# Shaping a nanobody against lumazine synthase

An arginine on a helix of 6,7-dimethyl-8-ribityllumazine synthase marks the site of interest, offering a binder both a positive charge and a long side chain to lie against. The binder is a 118-residue nanobody. Every structure and binding effect described here is computed, and none is measured.

Target sequence: MVALGLVVAQFNKERPVTHEMESRARDAADEAGAEILETIEVPGSYDTPLAADRLARRPEIDAVAVLGAIVTGDTDHDRVIADSAAGRLTDVSLDRDTPVTLGITGPGMSQAEAEERTHHGASAVRSAISLAEELDTL

Starting nanobody: QVKLEESGGGLVQAGGSLRLSCAASGSTSGLNLMGWFRQAPGKEREFVADIELRDDYAYYADSVKGRFTIYRDNYKNTVYLQMNSLKPEDTAVYYCNAIDFTLIYEYWGQGTQVTVSS

Predicted starting complex, target first:
């Protein structure tokens, strides 16, 4: 059984798209027979690498899925920032020898567009479980 | 860069079928998801379906579930949307979409028109 850590970043506190992404992620974990041991909510994309690192340090957590945090505005600066956060999450994964996957809504999205992509939360969890199982056989 | 080219749109009567194709070219080895969105005049673009390129797991909007099927060919650079039991409400420009492995960068096609007459 794969044990997961979950990081949830808020996109919009009044209409939290990442809450629905989280719901879809939890459904996917249940369907796969995986357990979500701990969930950390963070304000935004810059906060996700620290939260993921804290979860990945725990020996009982086999993988971490990160939801919602990397979405930025349309500027080149915002895209560089998002790319940097993704790079930091990859560093966490390598440093902790623990899968870290992302389930985000795409960059520059409207609120309505974000609401239509909540299934990316399920995709992140499915990927985390699959990778943890693959690596366990090495 | 990734370039996406859609084809297969057209005019069809209600209850009919169409198959859309999206061919990806360029730096495609970094793609994670490919799929379809649609936009009717005066409406926001909405999700239709996408497929995980790792294992072909598919997701569908509730409005098309059971009628539309997304799949890939053997070469894995072309994604298809089989649209059955078409309704006038399915009339829209259909856009192919791809998202890279980091899930940050998106690519869009030019769109192909689907018109369903009653």
């Amino acid at each position: 059984m794969v044990a997961l850590g979950l990081v949830v970043a808020q996109f919009n506190k009044e209409r939290p798209v990442t809450h629905e992404m989280e719901s879809r992620a939890r459904d996917a974990a249940d369907e796969a027979g995986a357990e979500i041991l701990e969930t950390i909510e963070v304000p935004g994309s810059y906060d996700t690498p620290l939260a993921a690192d804290r979860l990945a340090r725990r020996p009982e957590i086999d993988a971490v899925a990160v939801l919602g945090a990397i979405v930025t505005g349309d500027t080149d600066h915002d895209r560089v920032i998002a790319d940097s956060a993704a790079g930091r999450l990859t560093d966490v994964s390598l440093d902790r020898d623990t899968p870290v996957t992302l389930g985000i809504t795409g960059p520059g999205m409207s609120q309505a567009e974000a609401e239509e992509r909540t299934h990316h939360g399920a995709s992140a969890v499915r990927s985390a479980i699959s990778l943890a199982e693959e690596l366990d056989t090495l | 860069q990734v370039k996406l080219e859609e084809s297969g749109g057209g005019l069809v009567q209600a209850g009919g079928s169409l198959r859309l194709s999206c061919a990806a070219s360029g730096s495609t080895s970094g793609l994670n998801l490919m799929g379809w969105f649609r936009q009717a005049p005066g409406k926001e673009r909405e999700f239709v379906a996408d497929i995980e390129l790792r294992d072909d797991y598919a997701y569908y909007a509730d409005s098309v579930k059971g009628r539309f099927t997304i799949y890939r060919d053997n070469y894995k650079n072309t994604v298809y949307l089989q649209m059955n039991s078409l309704k006038p409400e399915d009339t829209a420009v259909y856009y192919c979409n791809a998202i890279d492995f980091t899930l940050i960068y998106e690519y869009w096609g030019q769109g192909t028109q689907v018109t369903v007459s009653s």

Numbering runs sequentially along each chain, without an antibody scheme. At the start, the nanobody's CDR2 loop surrounds that arginine, target Arg126, with Glu52, Asp55 and Tyr57, and also meets target His119 and Ser123. CDR3 reaches target Asp83, Leu102 and Arg117, while framework residues lie against target Glu113 to His119. Each design mutates the reference, meaning the best nanobody so far.

## Tyr59 to Val

Q: Might the Tyr59 to Val design be expected to bind the target more poorly?

A: Yes, poorer binding is expected. In CDR2, Tyr59 rests against target His119 and hydrogen-bonds to the backbone of target Ser123. The valine design yields no reliable bound structure, but a short, nonpolar side chain probably cannot do either job. Tyr59 stays.

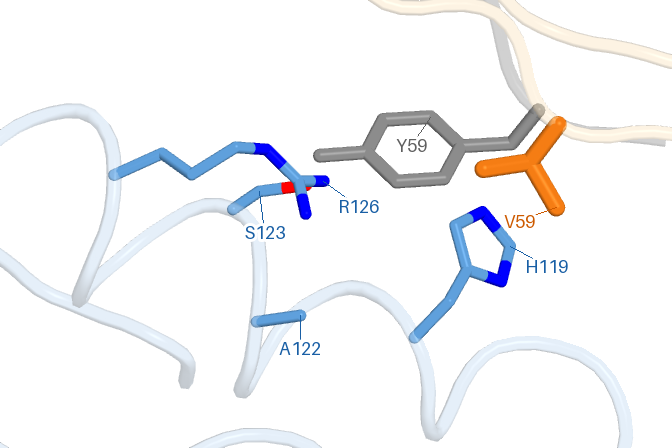
Tyr59 to Val, with the old side chain gray, the new one orange, and target His119, Ala122, Ser123 and Arg126 blue. Dashes in these pictures mark polar contacts in a single prediction; the text follows the consensus of the predictions, so the two can differ.

## Leu103 to Gly and Tyr105 to Arg

Q: Is Leu103 to Gly with Tyr105 to Arg harmful or helpful to the complex?

A: Helpful, by prediction. In CDR3, Tyr105 lies against target Asp83, whereas arginine forms a salt bridge with it. Glycine gives up the leucine's contact with target Leu102 and only grazes target Ile104 to Gly106, while nanobody Thr102 gains contact with target Ala86. Charge pairing is a plausible reason, though neither mutation is tested alone. Both carry forward into the new reference.

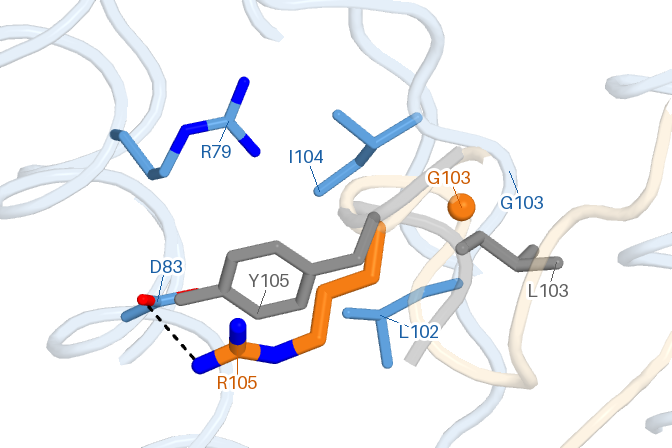
Leu103 to Gly and Tyr105 to Arg, near target Arg79, Asp83 and Leu102.

## Asp50 to Asn and Glu52 to Ser

Q: Which better describes the design with Asp50 to Asn and Glu52 to Ser: a stronger binder than the reference, or a weaker one?

A: A far weaker one, as modelled. Asp50 hydrogen-bonds to target His119, while Glu52 hydrogen-bonds to target Ser123 and pairs with target Arg126. The mutant cannot be placed with confidence. Removing both CDR2 acids probably spoils the match to this polar, basic stretch of helix, and the reference stands.

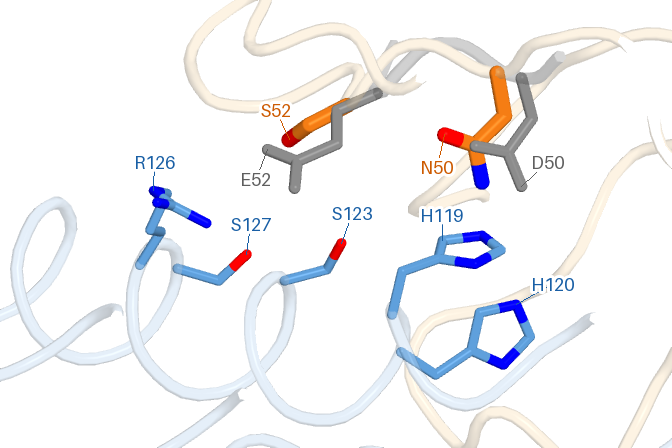
Asp50 to Asn and Glu52 to Ser, near target His119, Ser123 and Arg126.

## Tyr59 to Phe and Glu106 to Gly

Q: Does Tyr59 to Phe with Glu106 to Gly affect how the nanobody binds?

A: It seems to: predicted binding weakens. Phenylalanine keeps the ring against target His119 but lacks the hydroxyl that bonds to target Ser123. In CDR3, glycine loses the salt bridge to target Arg117. Either loss could be responsible, and new contacts from framework Phe37 and Arg45 do not compensate. Neither mutation is kept.

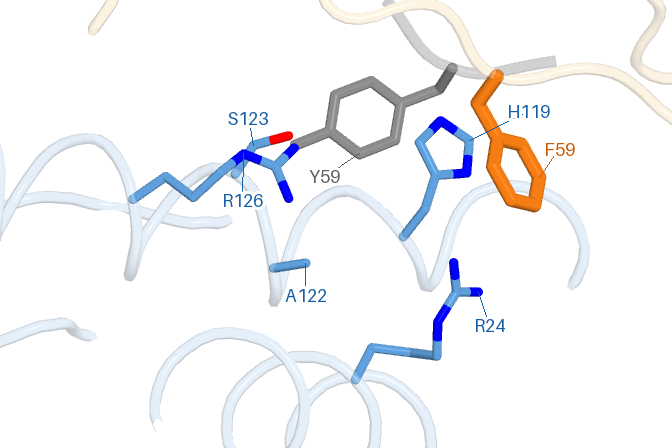
Tyr59 to Phe, near target His119, Ala122 and Ser123.

## Asp56 to Gly

Q: How does Asp56 to Gly alter the way the nanobody recognises the target?

A: Computed recognition is about the same. Neither residue at this CDR2 position holds a steady contact. Neighbouring Asp55 loses its salt bridge to target Arg126, while nanobody Asp50 and Tyr59 gain hydrogen bonds to target His120 and Arg126, respectively. These shifts may cancel out. The reference keeps Asp56.

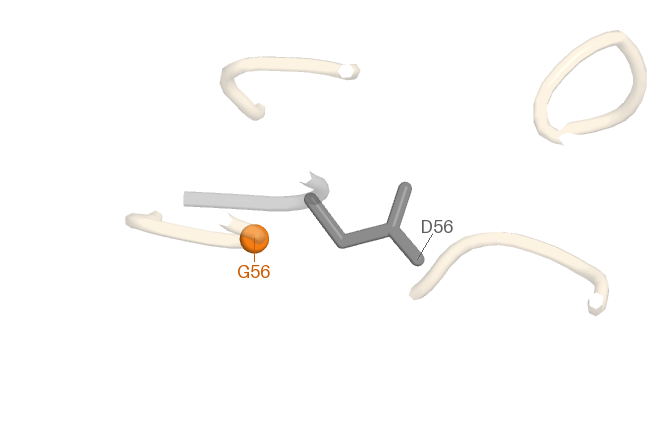
Asp56 to Gly, with no target residue close enough to draw.

## Glu52 to Thr and Phe101 to Val

Q: Following Glu52 to Thr and Phe101 to Val, how does the nanobody compare with the reference?

A: It is predicted to bind worse. Threonine, short and neutral, loses the bonds to target Ser123 and Arg126, and nanobody Asp55 also lets go of that arginine. CDR3 position 101 only brushes target Leu102 before and after, so the loss of Glu52 is the likelier cause, though it is not isolated. Both mutations are dropped.

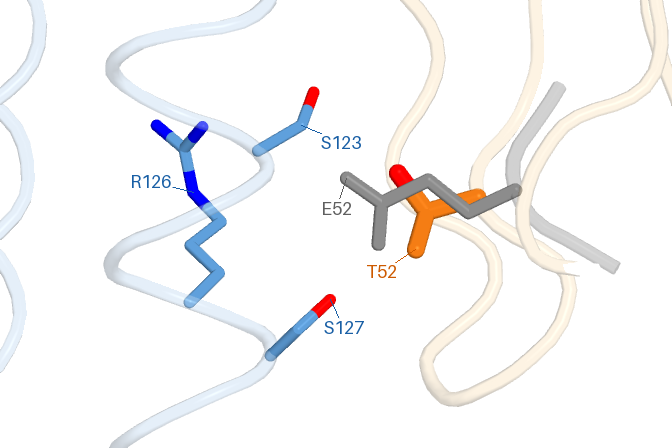
Glu52 to Thr, near target Ser123, Arg126 and Ser127.

## Asp50 to Leu and Arg54 to Asn

Q: Might Asp50 to Leu with Arg54 to Asn be expected to give poorer binding?

A: Yes, poorer binding is expected. Leucine cannot replace the aspartate's hydrogen bond to target His119. In CDR2, Arg54 lies against target Ser127 and hydrogen-bonds to it, whereas asparagine merely skims target Ser130. Packing shifts elsewhere, and framework Arg45 loses its salt bridge to target Glu113. The cost may be shared among these lost polar contacts. The reference stands.

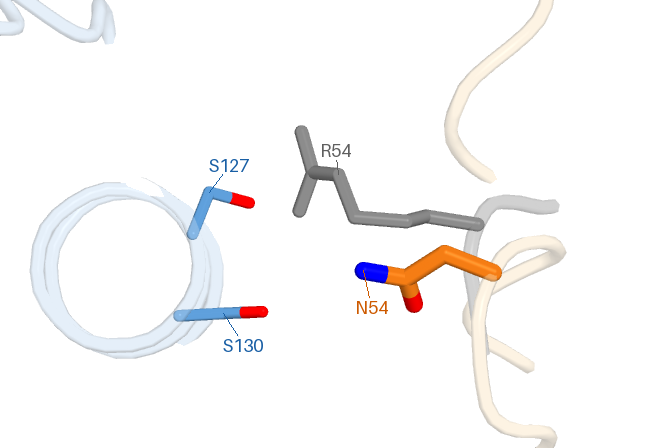
Arg54 to Asn, near target Ser127 and Ser130.

## Arg54 to His and Tyr57 to Asn

Q: Is Arg54 to His with Tyr57 to Asn harmful or helpful to the complex?

A: Very harmful, by prediction. In the reference, Arg54 reaches target Ser127 and Tyr57 lies against target Arg126, where an aromatic ring suits the flat, charged end of the side chain. No dependable structure emerges for the mutant, so it is only an inference that the shorter replacements fail to reach these partners. Neither is kept.

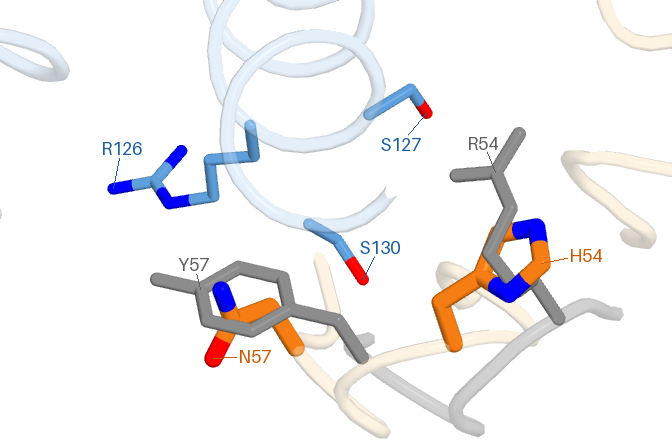
Arg54 to His and Tyr57 to Asn, near target Arg126, Ser127 and Ser130.

## Arg54 to Ser

Q: Which better describes the Arg54 to Ser design: a stronger binder than the reference, or a weaker one?

A: A weaker one, as modelled. Serine loses the hold on target Ser127 and finds no lasting substitute. Farther off, framework Arg45 parts from target Glu113, and framework Glu46 moves away from the like charge of target Glu116. Arginine's length or charge seems useful, consistent with the asparagine and histidine designs. Arg54 stays.

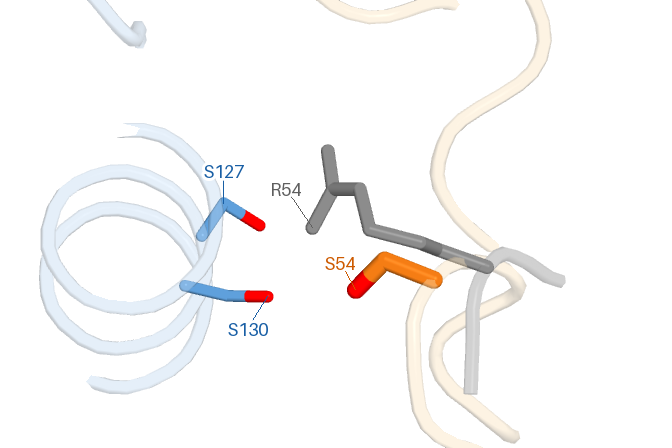
Arg54 to Ser, near target Ser127 and Ser130.

## Tyr57 to Arg and Tyr59 to Trp

Q: Does Tyr57 to Arg with Tyr59 to Trp affect binding?

A: It seems to: computed binding weakens. Arg57 gains a salt bridge to target Glu31 but sets a positive charge beside target Arg126, which loses its pairing with nanobody Asp55. Trp59 still covers target His119, without the bond to target Ser123. Repulsion and the missing bond may together outweigh the gains. Both tyrosines stay.

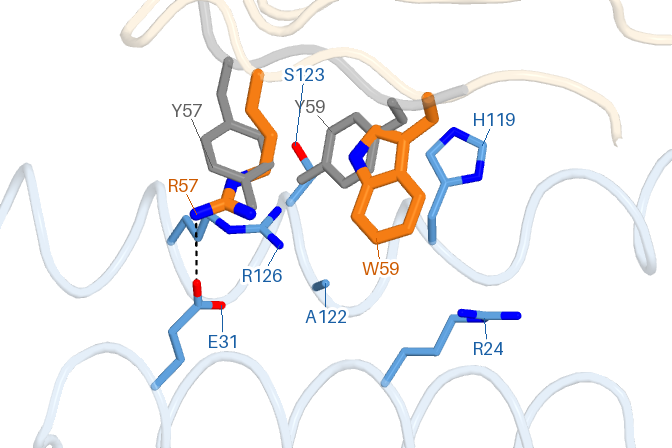
Tyr57 to Arg and Tyr59 to Trp, near target Glu31, His119, Ser123 and Arg126.

## Asp55 to Tyr and Arg105 to Lys

Q: How do Asp55 to Tyr and Arg105 to Lys alter recognition of the target?

A: Predicted recognition worsens. Tyr55 trades a salt bridge with target Arg126 for packing against target Ser127 and Ser130. Lys105 keeps a positive charge but hardly meets target Asp83, suggesting that arginine's reach and forked tip matter for that pairing. The effects cannot be separated, and neither mutation is kept.

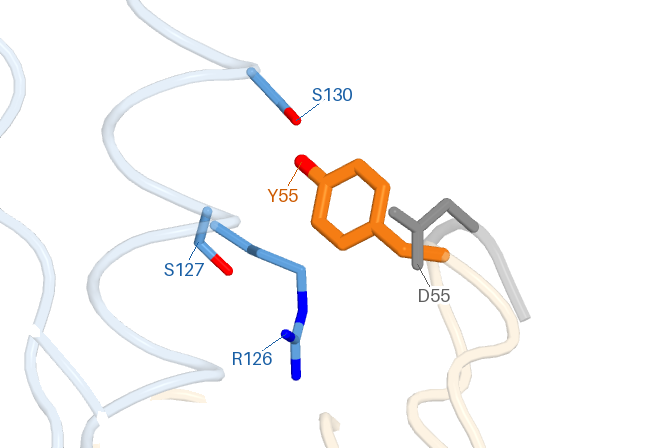
Asp55 to Tyr, near target Arg126, Ser127 and Ser130.

## Phe101 to Met

Q: Following Phe101 to Met, how does the nanobody compare with the reference?

A: It is expected to bind comparably. Phe101 only grazes target Leu102, and methionine makes no steady contact, so there seems little to lose in this arrangement of CDR3. The reference keeps Phe101.

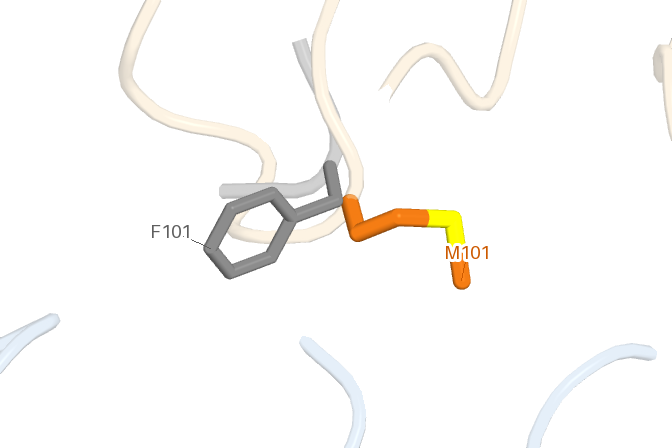
Phe101 to Met, with no target residue near enough to show.

## Tyr59 to His and Ile99 to Arg

Q: Might Tyr59 to His with Ile99 to Arg be expected to give poorer binding?

A: Yes, poorer binding is expected. Like the other replacement rings, His59 retains contact with target His119 but loses the bond to target Ser123. In CDR3, Ile99 lightly touches target Arg117 and His120, and arginine there brings a like charge close to Arg117. Nanobody Asp55 also loses its salt bridge. Either mutation could plausibly hurt, and both are dropped.

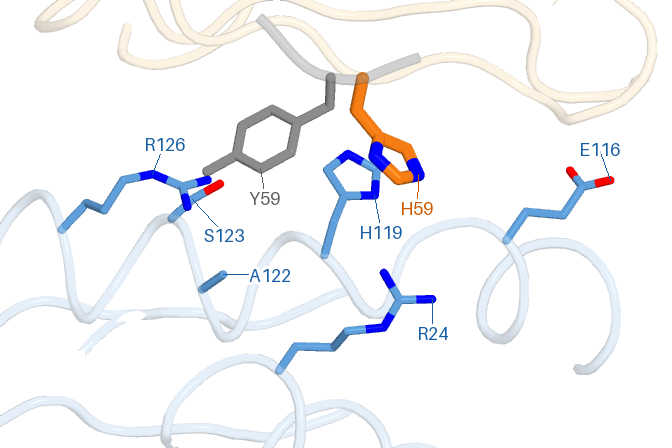
Tyr59 to His, near target His119, Ala122 and Ser123.

## Ile99 to Thr

Q: Is Ile99 to Thr harmful or helpful to the complex?

A: Helpful, by prediction. Threonine settles against target His120, which isoleucine only brushes. In CDR1, Asn32 gains a hydrogen bond to target Ser123. Nanobody Tyr59 meets target Ala122 and Glu46 moves away from target Glu116, although nanobody Thr102 leaves target Ala86. A smaller, neutral side chain may let the surfaces fit more closely. This design becomes the reference.

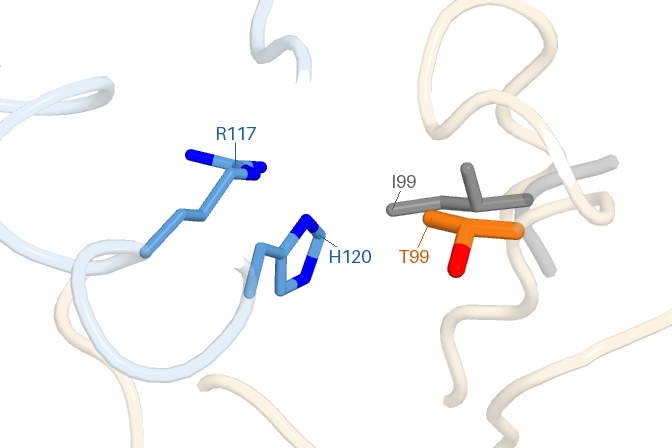
Ile99 to Thr, near target Arg117 and His120.

## Asn32 to Arg and Tyr57 to Asp

Q: Which better describes the design with Asn32 to Arg and Tyr57 to Asp: a stronger binder than the reference, or a weaker one?

A: A far weaker one, as modelled. The mutations replace the asparagine bonded to target Ser123 and the ring lying against target Arg126. Without a trustworthy structure, the reasons are tentative: arginine may crowd the interface, and aspartate, despite its complementary charge, may be a poor substitute for a broad ring. The reference stands.

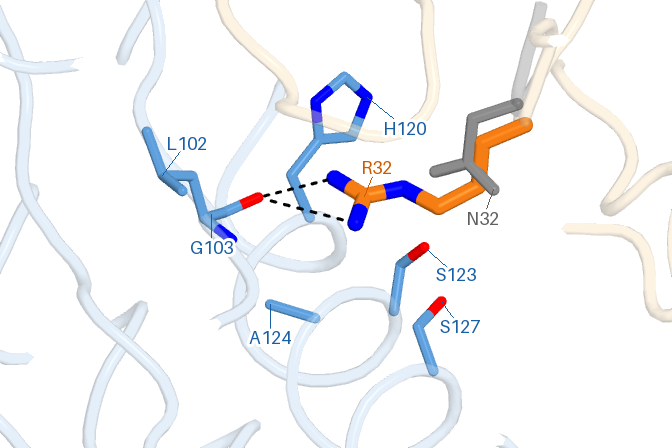
Asn32 to Arg, near target His120, Ser123, Ala124 and Ser127.

## Thr102 to Ser and Gly103 to Arg

Q: Does Thr102 to Ser with Gly103 to Arg affect binding?

A: It seems to: predicted binding improves. Nanobody Thr102 touches target Leu102 and shares a backbone hydrogen bond with target Ile104, whereas serine only skims target Ala86. Arg103 replaces glycine's faint contacts with a backbone hydrogen bond to target Arg79, and nanobody Phe101 now packs against target Leu102, Gly103 and His120. Nanobody Asn32, Leu33 and Thr99 lose contacts. The benefit may come from a resettling of CDR3 more than from the added charge. Both mutations carry forward.

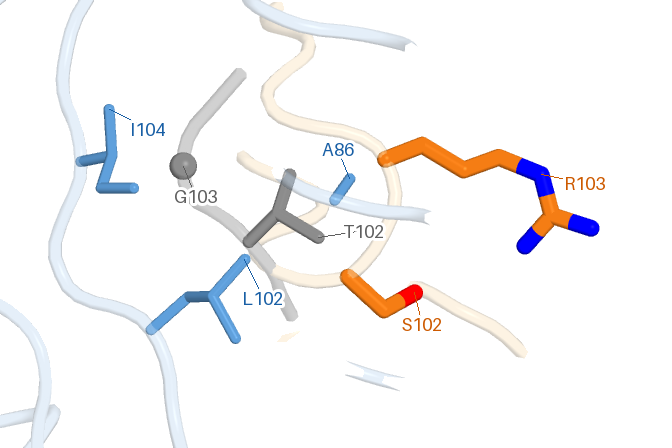
Thr102 to Ser and Gly103 to Arg, near target Ala86, Leu102 and Ile104.

## The resulting nanobody

Best design: QVKLEESGGGLVQAGGSLRLSCAASGSTSGLNLMGWFRQAPGKEREFVADIELRDDYAYYADSVKGRFTIYRDNYKNTVYLQMNSLKPEDTAVYYCNATDFSRIREYWGQGTQVTVSS

It differs from the start by Ile99 to Thr, Thr102 to Ser, Leu103 to Arg and Tyr105 to Arg, all in CDR3. It is predicted to bind far better than the starting nanobody, with moderate confidence in the modelled interface.

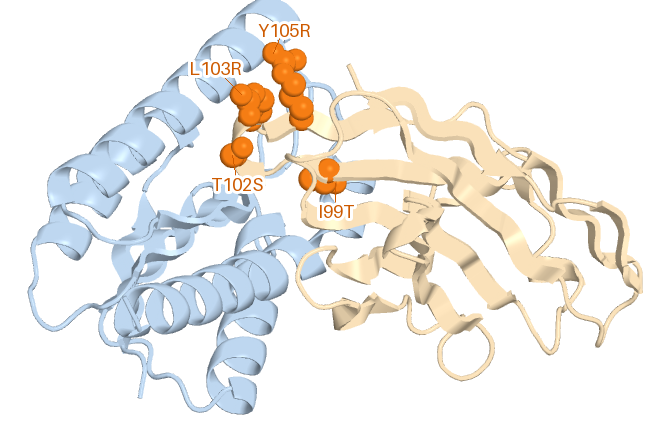
The whole final complex, with the target pale blue, the nanobody pale orange and the side chains that differ from the start as orange spheres.

## What this target wants from a binder

Along the target helix from His119 to Ser130, the predictions favor the original CDR2: acids at nanobody positions 50 and 52, a long arginine at 54, and tyrosines at 57 and 59. Tyr57 covers target Arg126, while Tyr59 supplies both a ring for target His119 and a hydroxyl for the target Ser123 backbone. Of these positions, only 54 and 59 are tested alone. Framework Phe37 and Phe47 add packing against target Arg117 and His119.

In CDR3, the predictions favor a small, neutral threonine at 99, arginine at 105 facing target Asp83, and glutamate at 106 facing target Arg117. Ser102 and Arg103 are favored as a pair, with nanobody Phe101 and Ile104 providing hydrophobic contact.

The predictions argue against designs that remove CDR2's contacting acids, shorten Arg54, replace either CDR2 tyrosine, or put positive charge next to target Arg117 or Arg126.